The target is a bacterial HicB family protein, or possibly one domain of it, and the binder is a nanobody. Every structure here is a computed model of the pair, and every binding outcome is a prediction drawn from such models, with nothing measured.

Target: MKDRYIFPAIFNYADDGISVSFPDLPGCFTCGSTDEEAVQMAEEAMGLHLYGMERDGDPIPKPTQGDQLASCSFVSW

Starting nanobody, numbered straight along the chain: QVQLVESGGGLVQAGGSLRLSCTASGYTSSIYQLAWYRQAPGKERELVAAINRYGMTWYADSVKGRFTISRDNTKNTVSLQMDSLKPEDTAVYYCNALVRYYDDGYGDRFWGQGTQVTVSS

Predicted starting complex, target first:
Amino acid sequence: MKDRYIFPAIFNYADDGISVSFPDLPGCFTCGSTDEEAVQMAEEAMGLHLYGMERDGDPIPKPTQGDQLASCSFVSW
Amino acid sequence: QVQLVESGGGLVQAGGSLRLSCTASGYTSSIYQLAWYRQAPGKERELVAAINRYGMTWYADSVKGRFTISRDNTKNTVSLQMDSLKPEDTAVYYCNALVRYYDDGYGDRFWGQGTQVTVSS
Repeated sequence: MKDRYIFPAIFNYADDGISVSFPDLPGCFTCGSTDEEAVQMAEEAMGLHLYGMERDGDPIPKPTQGDQLASCSFVSW
Repeated sequence: QVQLVESGGGLVQAGGSLRLSCTASGYTSSIYQLAWYRQAPGKERELVAAINRYGMTWYADSVKGRFTISRDNTKNTVSLQMDSLKPEDTAVYYCNALVRYYDDGYGDRFWGQGTQVTVSS
């Protein structure tokens, strides 16, 4: 049974692409060529990353709180 | 299933270099991301470097500028070039593969058995 997870993500618009990283999830990162694709890829990357952490018994970090929601896009899984 | 075999660990003096290699076998076409983790005695395992299928890389702050991760898909290998080694880099280094079976986030993580890196002062 999966819990719903919500983490802030940073979308960096550079050159001909959009890169996405998660400040609370080291090593969770992806990209897309449009906003819609980047959001979809971010949701899938986060889900895969968290699933792997849960399978290994790794503690899931708490999402950064406070002003992070004002400065970051919100990704749920 | 993905199997991972590490090599290249050993003893080196501070300031020296080592190159770790990890060869993947099995369902390697499903690998989304390859990574190196390390664990020193009494400490939690930490992510050192990662490279995803798009060629994007990530490094821990403690190793930026000293370590370089690279991937050769034709040989199914991932390497970690470790330069300017410090005693604090002493740990067992583990290769890790993040595998995606479906676009909806289903997958798994696979680990190698680890290779010891010891940096003497």

The starting design spans a strand and a helix of the target. On the strand side, the binder's A50, N52, Y54, M56 and W58, all in CDR2, cover the target's F29 to C31, with N52 hydrogen bonding to the F29 backbone. Binder W58 and framework L47 reach the adjoining target loop at P26. In CDR1, Y32 hydrogen bonds to target F29 and T30, and Q33 to the backbone of target G27.

CDR3 lies along the helix. Binder L98 and R100 join Y32 around target L48, R100 pairs with target E44, and Y106 rests on target Y51. Binder R109 forms salt bridges with target D56 and D58, aided by framework W111 at D56 and R45 at D58.

## Variant 1: positions 57, 98 and 109

Together, T to L at position 57, L to I at position 98 and R to G at position 109 make predicted binding weaker. No reliable pose emerges. Glycine cannot keep the arginine's salt bridges to target D56 and D58, and isoleucine reshapes the side chain facing target L48, but the blame cannot be divided among the edits.

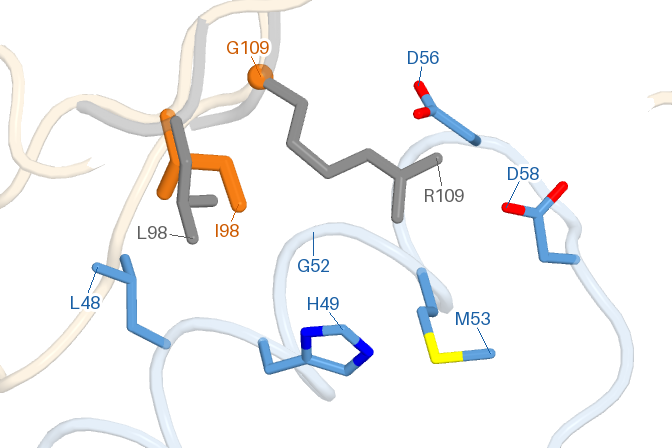
R to G at 109 and L to I at 98, overlaid on the earlier pose near target L48, D56 and D58, with old side chains gray, new ones orange and target residues blue. Only one of the repeated predictions is pictured each time, with dashes for its possible hydrogen bonds; some don't hold up in repeat predictions, and the text doesn't count them.

## Variant 2: position 52

Against the best design so far, still the starting one, N to V at position 52 is predicted to give a poorer binder. The model finds no dependable placement. Valine has no amide to bond with the backbone of target F29, which may contribute.

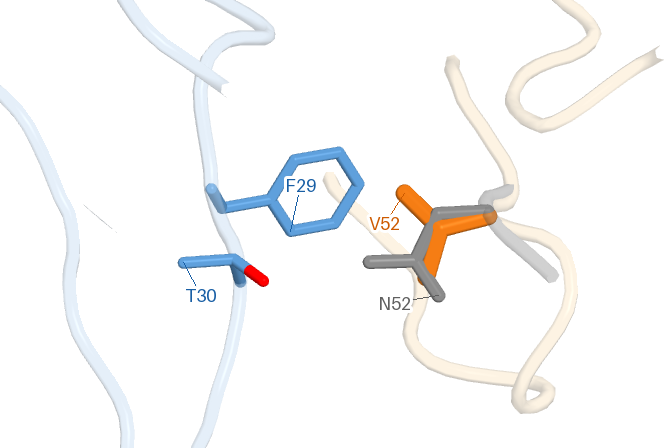
N to V at 52, overlaid on the earlier pose beside target F29 and T30.

## Variant 3: positions 58, 108 and 109

W to Q at position 58, D to E at position 108 and R to F at position 109 are evaluated together, and they help predicted binding. All three are carried forward.

Binder Q58 gives up tryptophan's contact with target P26, stays against F29 and hydrogen bonds to the G27 backbone. E108, one carbon longer than aspartate, turns a glancing contact with target R55 into a salt bridge. F109 loses the arginine's salt bridges but lies over target H49, G52, M53 and D56, where the absence of a side chain at G52 leaves room for a ring. Elsewhere, binder L47 reaches target G27 and Y54 reaches M41. No single edit can take the credit.

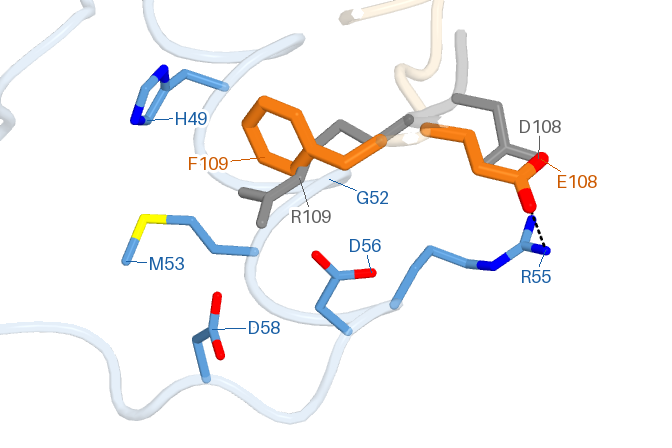
R to F at 109 and D to E at 108, with target H49, G52, M53, R55, D56 and D58.

## Variant 4: position 109

As a variant of the best design so far, F to N at position 109 is expected to bind about equally well. Asparagine leaves target H49 and M53 but hydrogen bonds to D56 and the G52 backbone. Polar bonds seem to compensate for the lost packing. F109 stays.

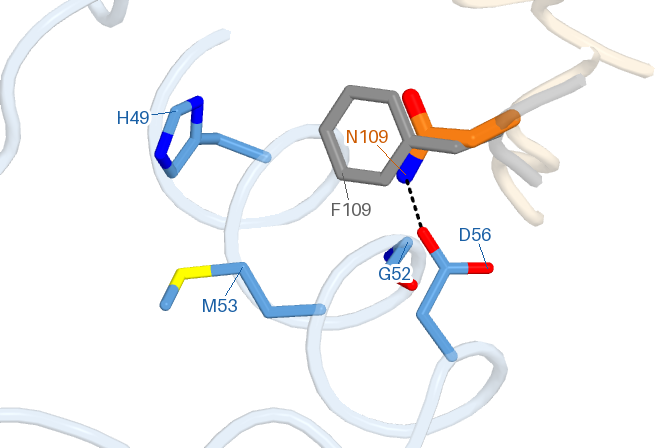
F to N at 109, with target H49, G52, M53 and D56.

## Variant 5: position 98

L to F at position 98 makes predicted binding much weaker. Leucine sits against target L48, whereas the phenylalanine version has no trustworthy pose. The ring is probably too bulky for this spot on the helix.

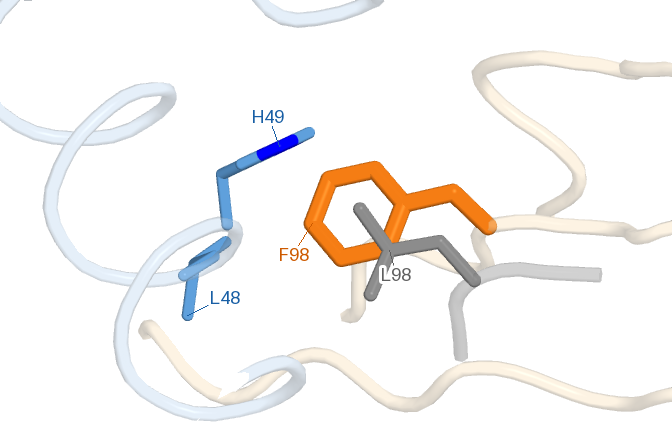
L to F at 98, with target L48 and H49.

## Variant 6: position 33

Q to G at position 33 is predicted to leave binding about where it is. Glutamine's hydrogen bond to target G27 and contact with F29 disappear, as do the contacts of binder L47 with G27 and Y54 with M41. Binder Y32 gains target A45. The glutamine appears dispensable, but the edit is not adopted.

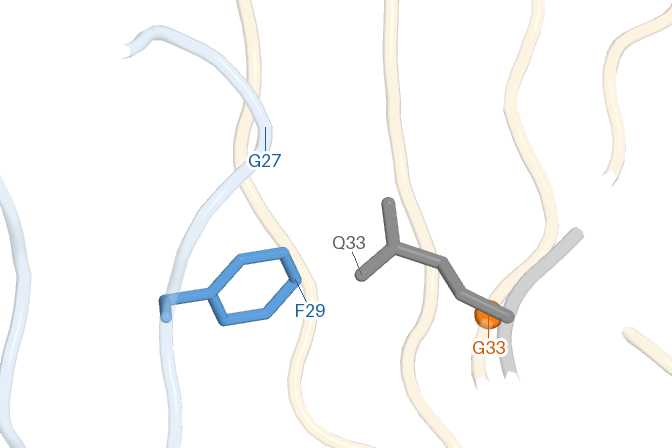
Q to G at 33, with target G27 and F29.

## Variant 7: position 52

N to V at position 52, now evaluated on the design from variant 3, hurts predicted binding. Both side chains lie against target F29, and asparagine shows no hydrogen bond in this design, so a lost bond cannot be the whole story. Binder Y54 loses target M41, suggesting that branched valine shifts CDR2.

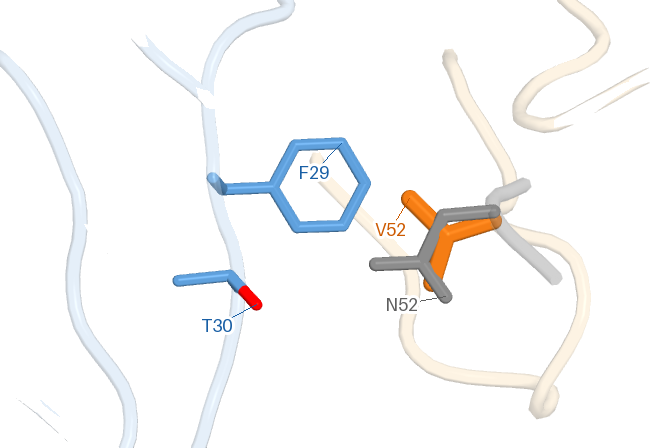
N to V at 52, with target F29 and T30.

## Variant 8: position 98

With L to Q at position 98, the design is a weaker binder in the model. Glutamine still meets target L48, but a polar amide is presumably a poorer partner for that hydrocarbon side chain than leucine is.

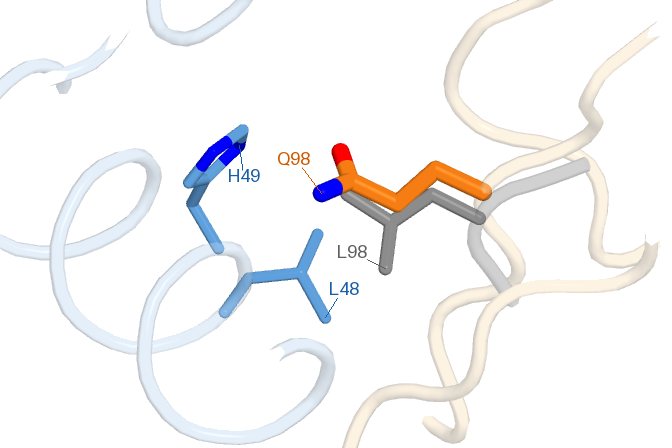
L to Q at 98, with target L48 and H49.

## Variant 9: position 52

N to Y at position 52 makes computed binding far weaker. The complex no longer settles into a credible pose. Asparagine fits close against target F29, and a tyrosine ring likely needs more room than the strand allows.

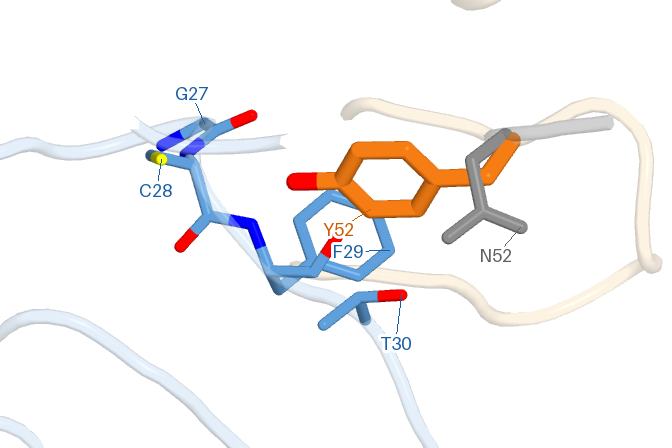
N to Y at 52, overlaid on the earlier pose beside target G27 to T30.

## Variant 10: positions 54, 58 and 109

Against the best design so far, Y to F at position 54, Q to S at position 58 and F to K at position 109 are predicted to give a much poorer binder. There is no reliable pose to inspect. Serine may be too short to bond with target G27, and lysine replaces the ring on G52 and M53 with a flexible, charged chain, but this variant separates none of the effects.

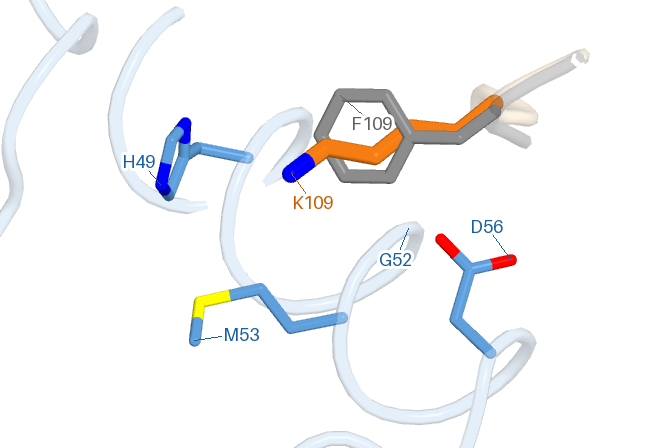
F to K at 109, with target H49, G52, M53 and D56.

## Variant 11: position 98

When evaluated, L to Y at position 98 badly hurts predicted binding. As with phenylalanine, the pose becomes uncertain, strengthening the inference that an aromatic ring does not fit beside target L48.

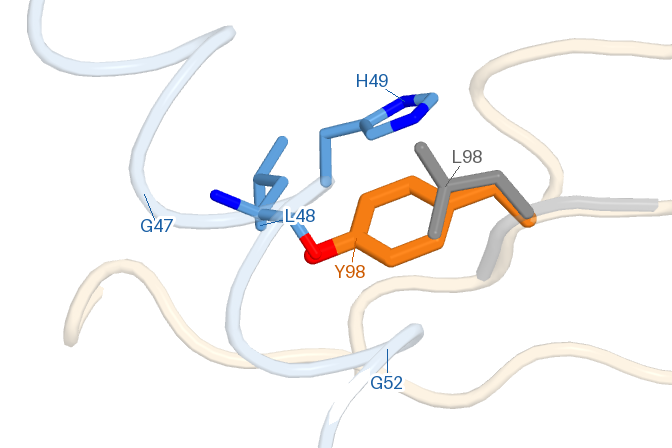
L to Y at 98, overlaid on the earlier pose beside target G47, L48, H49 and G52.

## Variant 12: position 100

R to G at position 100 yields a binder expected to be about as effective. The salt bridge to target E44 goes, and glycine only grazes L48. Binder Y32 gains target A45, while L47 loses G27. The salt bridge may be worth little, as is common when water competes for the charges. R100 is retained.

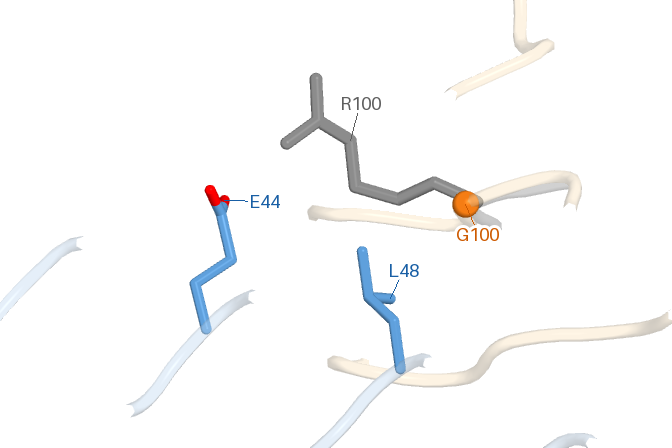
R to G at 100, with target E44 and L48.

## Variant 13: position 98

L to I at position 98, this time alone, makes predicted binding weaker. Both isomers touch target L48, so the contacts do not explain the drop. Isoleucine branches nearer the backbone and may fit less snugly.

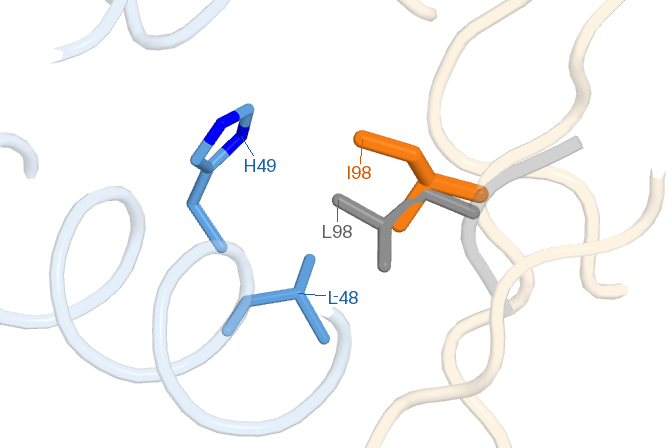
L to I at 98, with target L48 and H49.

## Variant 14: position 54

Against the best design so far, Y to F at position 54 is predicted to give a better binder, and it is carried forward. The ring stays on target C31 and M41, while binder L47 loses G27. Those nonpolar, sulfur-containing side chains plausibly prefer a ring without a hydroxyl. The same edit was part of variant 10, whose decline therefore probably involves its other edits.

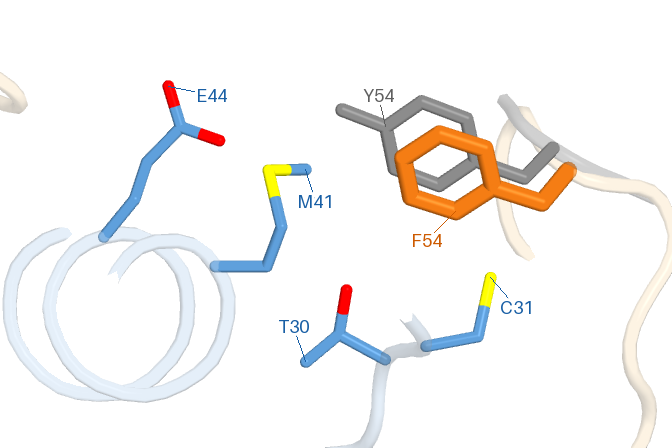
Y to F at 54, with target T30, C31, M41 and E44.

## Variant 15: positions 51, 57 and 107

I to F at position 51, T to Y at position 57 and G to A at position 107, evaluated together, neither help nor hurt predicted binding appreciably. Binder positions 51 and 57 only brush target F29, before and after. The new methyl at 107 settles against target L48 and Y51, and binder L47 and M56 pick up target G27 and S19. The extra contacts bring no net benefit, and the edits are set aside.

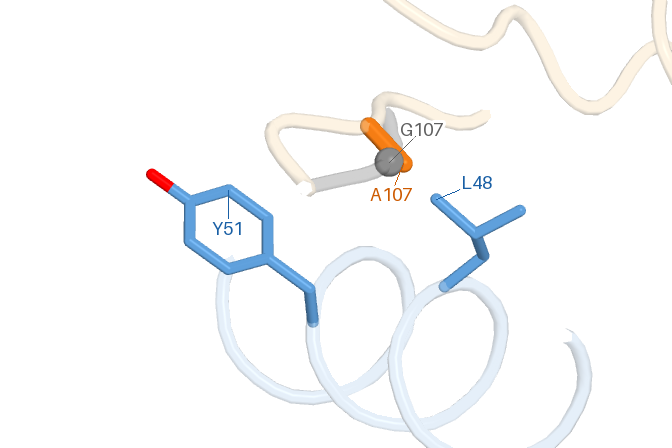
G to A at 107, with target L48 and Y51.

## Variant 16: position 33

As a variant of the best design so far, Q to T at position 33 is a stronger binder in the model, and it is kept. Threonine gives up the hydrogen bond to target G27 and only skims G27 and F29. The gains lie elsewhere: binder Y32 hydrogen bonds to target T30 and meets A45, and M56 reaches S19. A shorter side chain may let its neighbors seat better. Glycine brought no improvement in an earlier design, so threonine may also help shape CDR1.

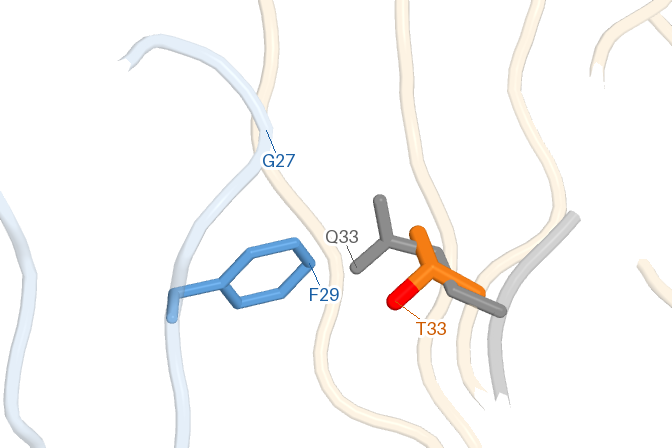
Q to T at 33, with target G27 and F29.

## Variant 17: position 101

Y to L at position 101 makes little difference to predicted binding. Tyrosine only grazes target R55 and leucine holds no lasting contact, so little seems at stake. Y101 stays.

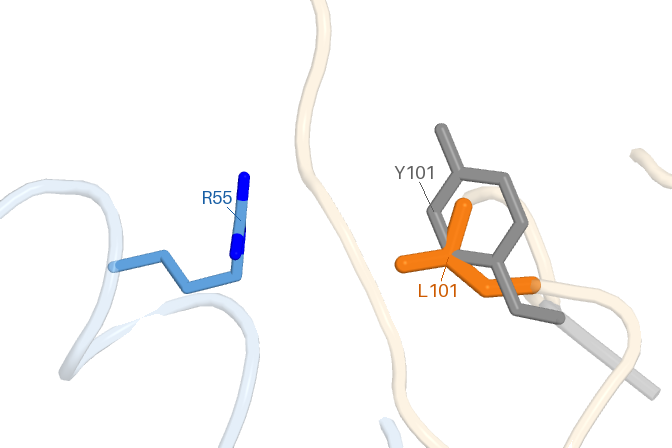
Y to L at 101, with target R55.

## Variant 18: position 102

Y to G at position 102 is predicted to leave the binder essentially unchanged. Neither residue keeps contact with the target, which probably explains why a whole ring can go unnoticed. The edit is not adopted.

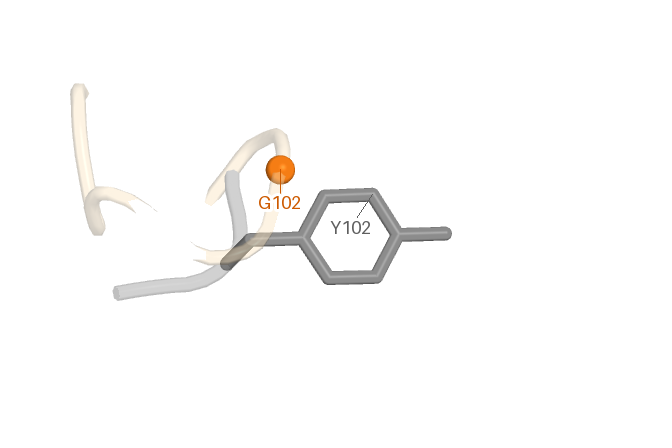
Y to G at 102, with no target residue near enough to draw.

## Variant 19: position 54

On evaluation, F to I at position 54 hurts predicted binding. Isoleucine leaves target M41 and scarcely reaches C31. Binder Y32 trades its hydrogen bond to target T30 for one to E44, N52 loses its bond to the F29 backbone, and M56 leaves S19, although L47 regains G27. Hydrophobicity alone seems insufficient without the ring's reach. F54 stays.

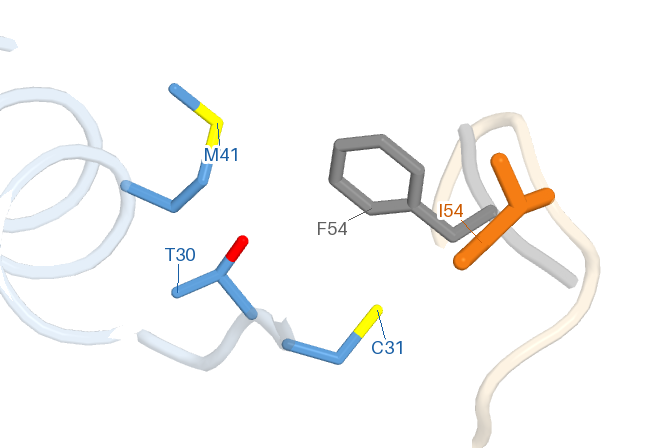
F to I at 54, with target T30, C31 and M41.

## The resulting design

The overall best is variant 16, which differs from the start by T33, F54, Q58, E108 and F109. It is predicted to bind far better than the starting design, though its modeled interface is only moderately certain.

Final sequence: QVQLVESGGGLVQAGGSLRLSCTASGYTSSIYTLAWYRQAPGKERELVAAINRFGMTQYADSVKGRFTISRDNTKNTVSLQMDSLKPEDTAVYYCNALVRYYDDGYGEFFWGQGTQVTVSS

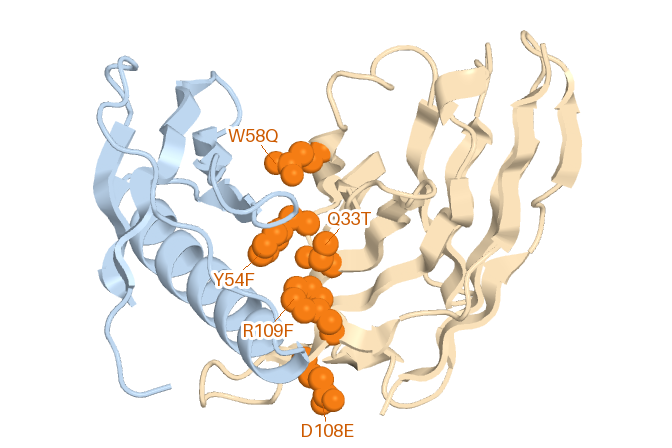
The whole final complex, with the target pale blue, the binder pale orange and side chains that differ from the start as orange spheres.

## What the target wants

The predictions favor a close fit to both the target's F29 to C31 strand and its helix around L48. At the strand, they favor a plain aromatic ring at binder position 54, spanning target C31 and M41, and a compact asparagine at 52 against F29. Binder A50 and M56 complete that cover. Threonine is preferred at 33, next to a Y32 that links strand and helix.

At the helix, the models prefer leucine at binder position 98 to every replacement tried. Position 109 accepts either a ring over target G52 and M53 or a small amide bonding to G52 and D56. Glutamine at 58, bonding to target G27, and glutamate at 108, pairing with R55, are favored only as part of a group with F109.

The predictions argue against rings at binder positions 52 and 98 above all, and also against valine at 52, isoleucine at 54 or 98, and glutamine at 98. Positions 100 to 102 each tolerate the replacement tried, making them reasonable places to vary while the close fits at target F29, C31 and L48 are preserved.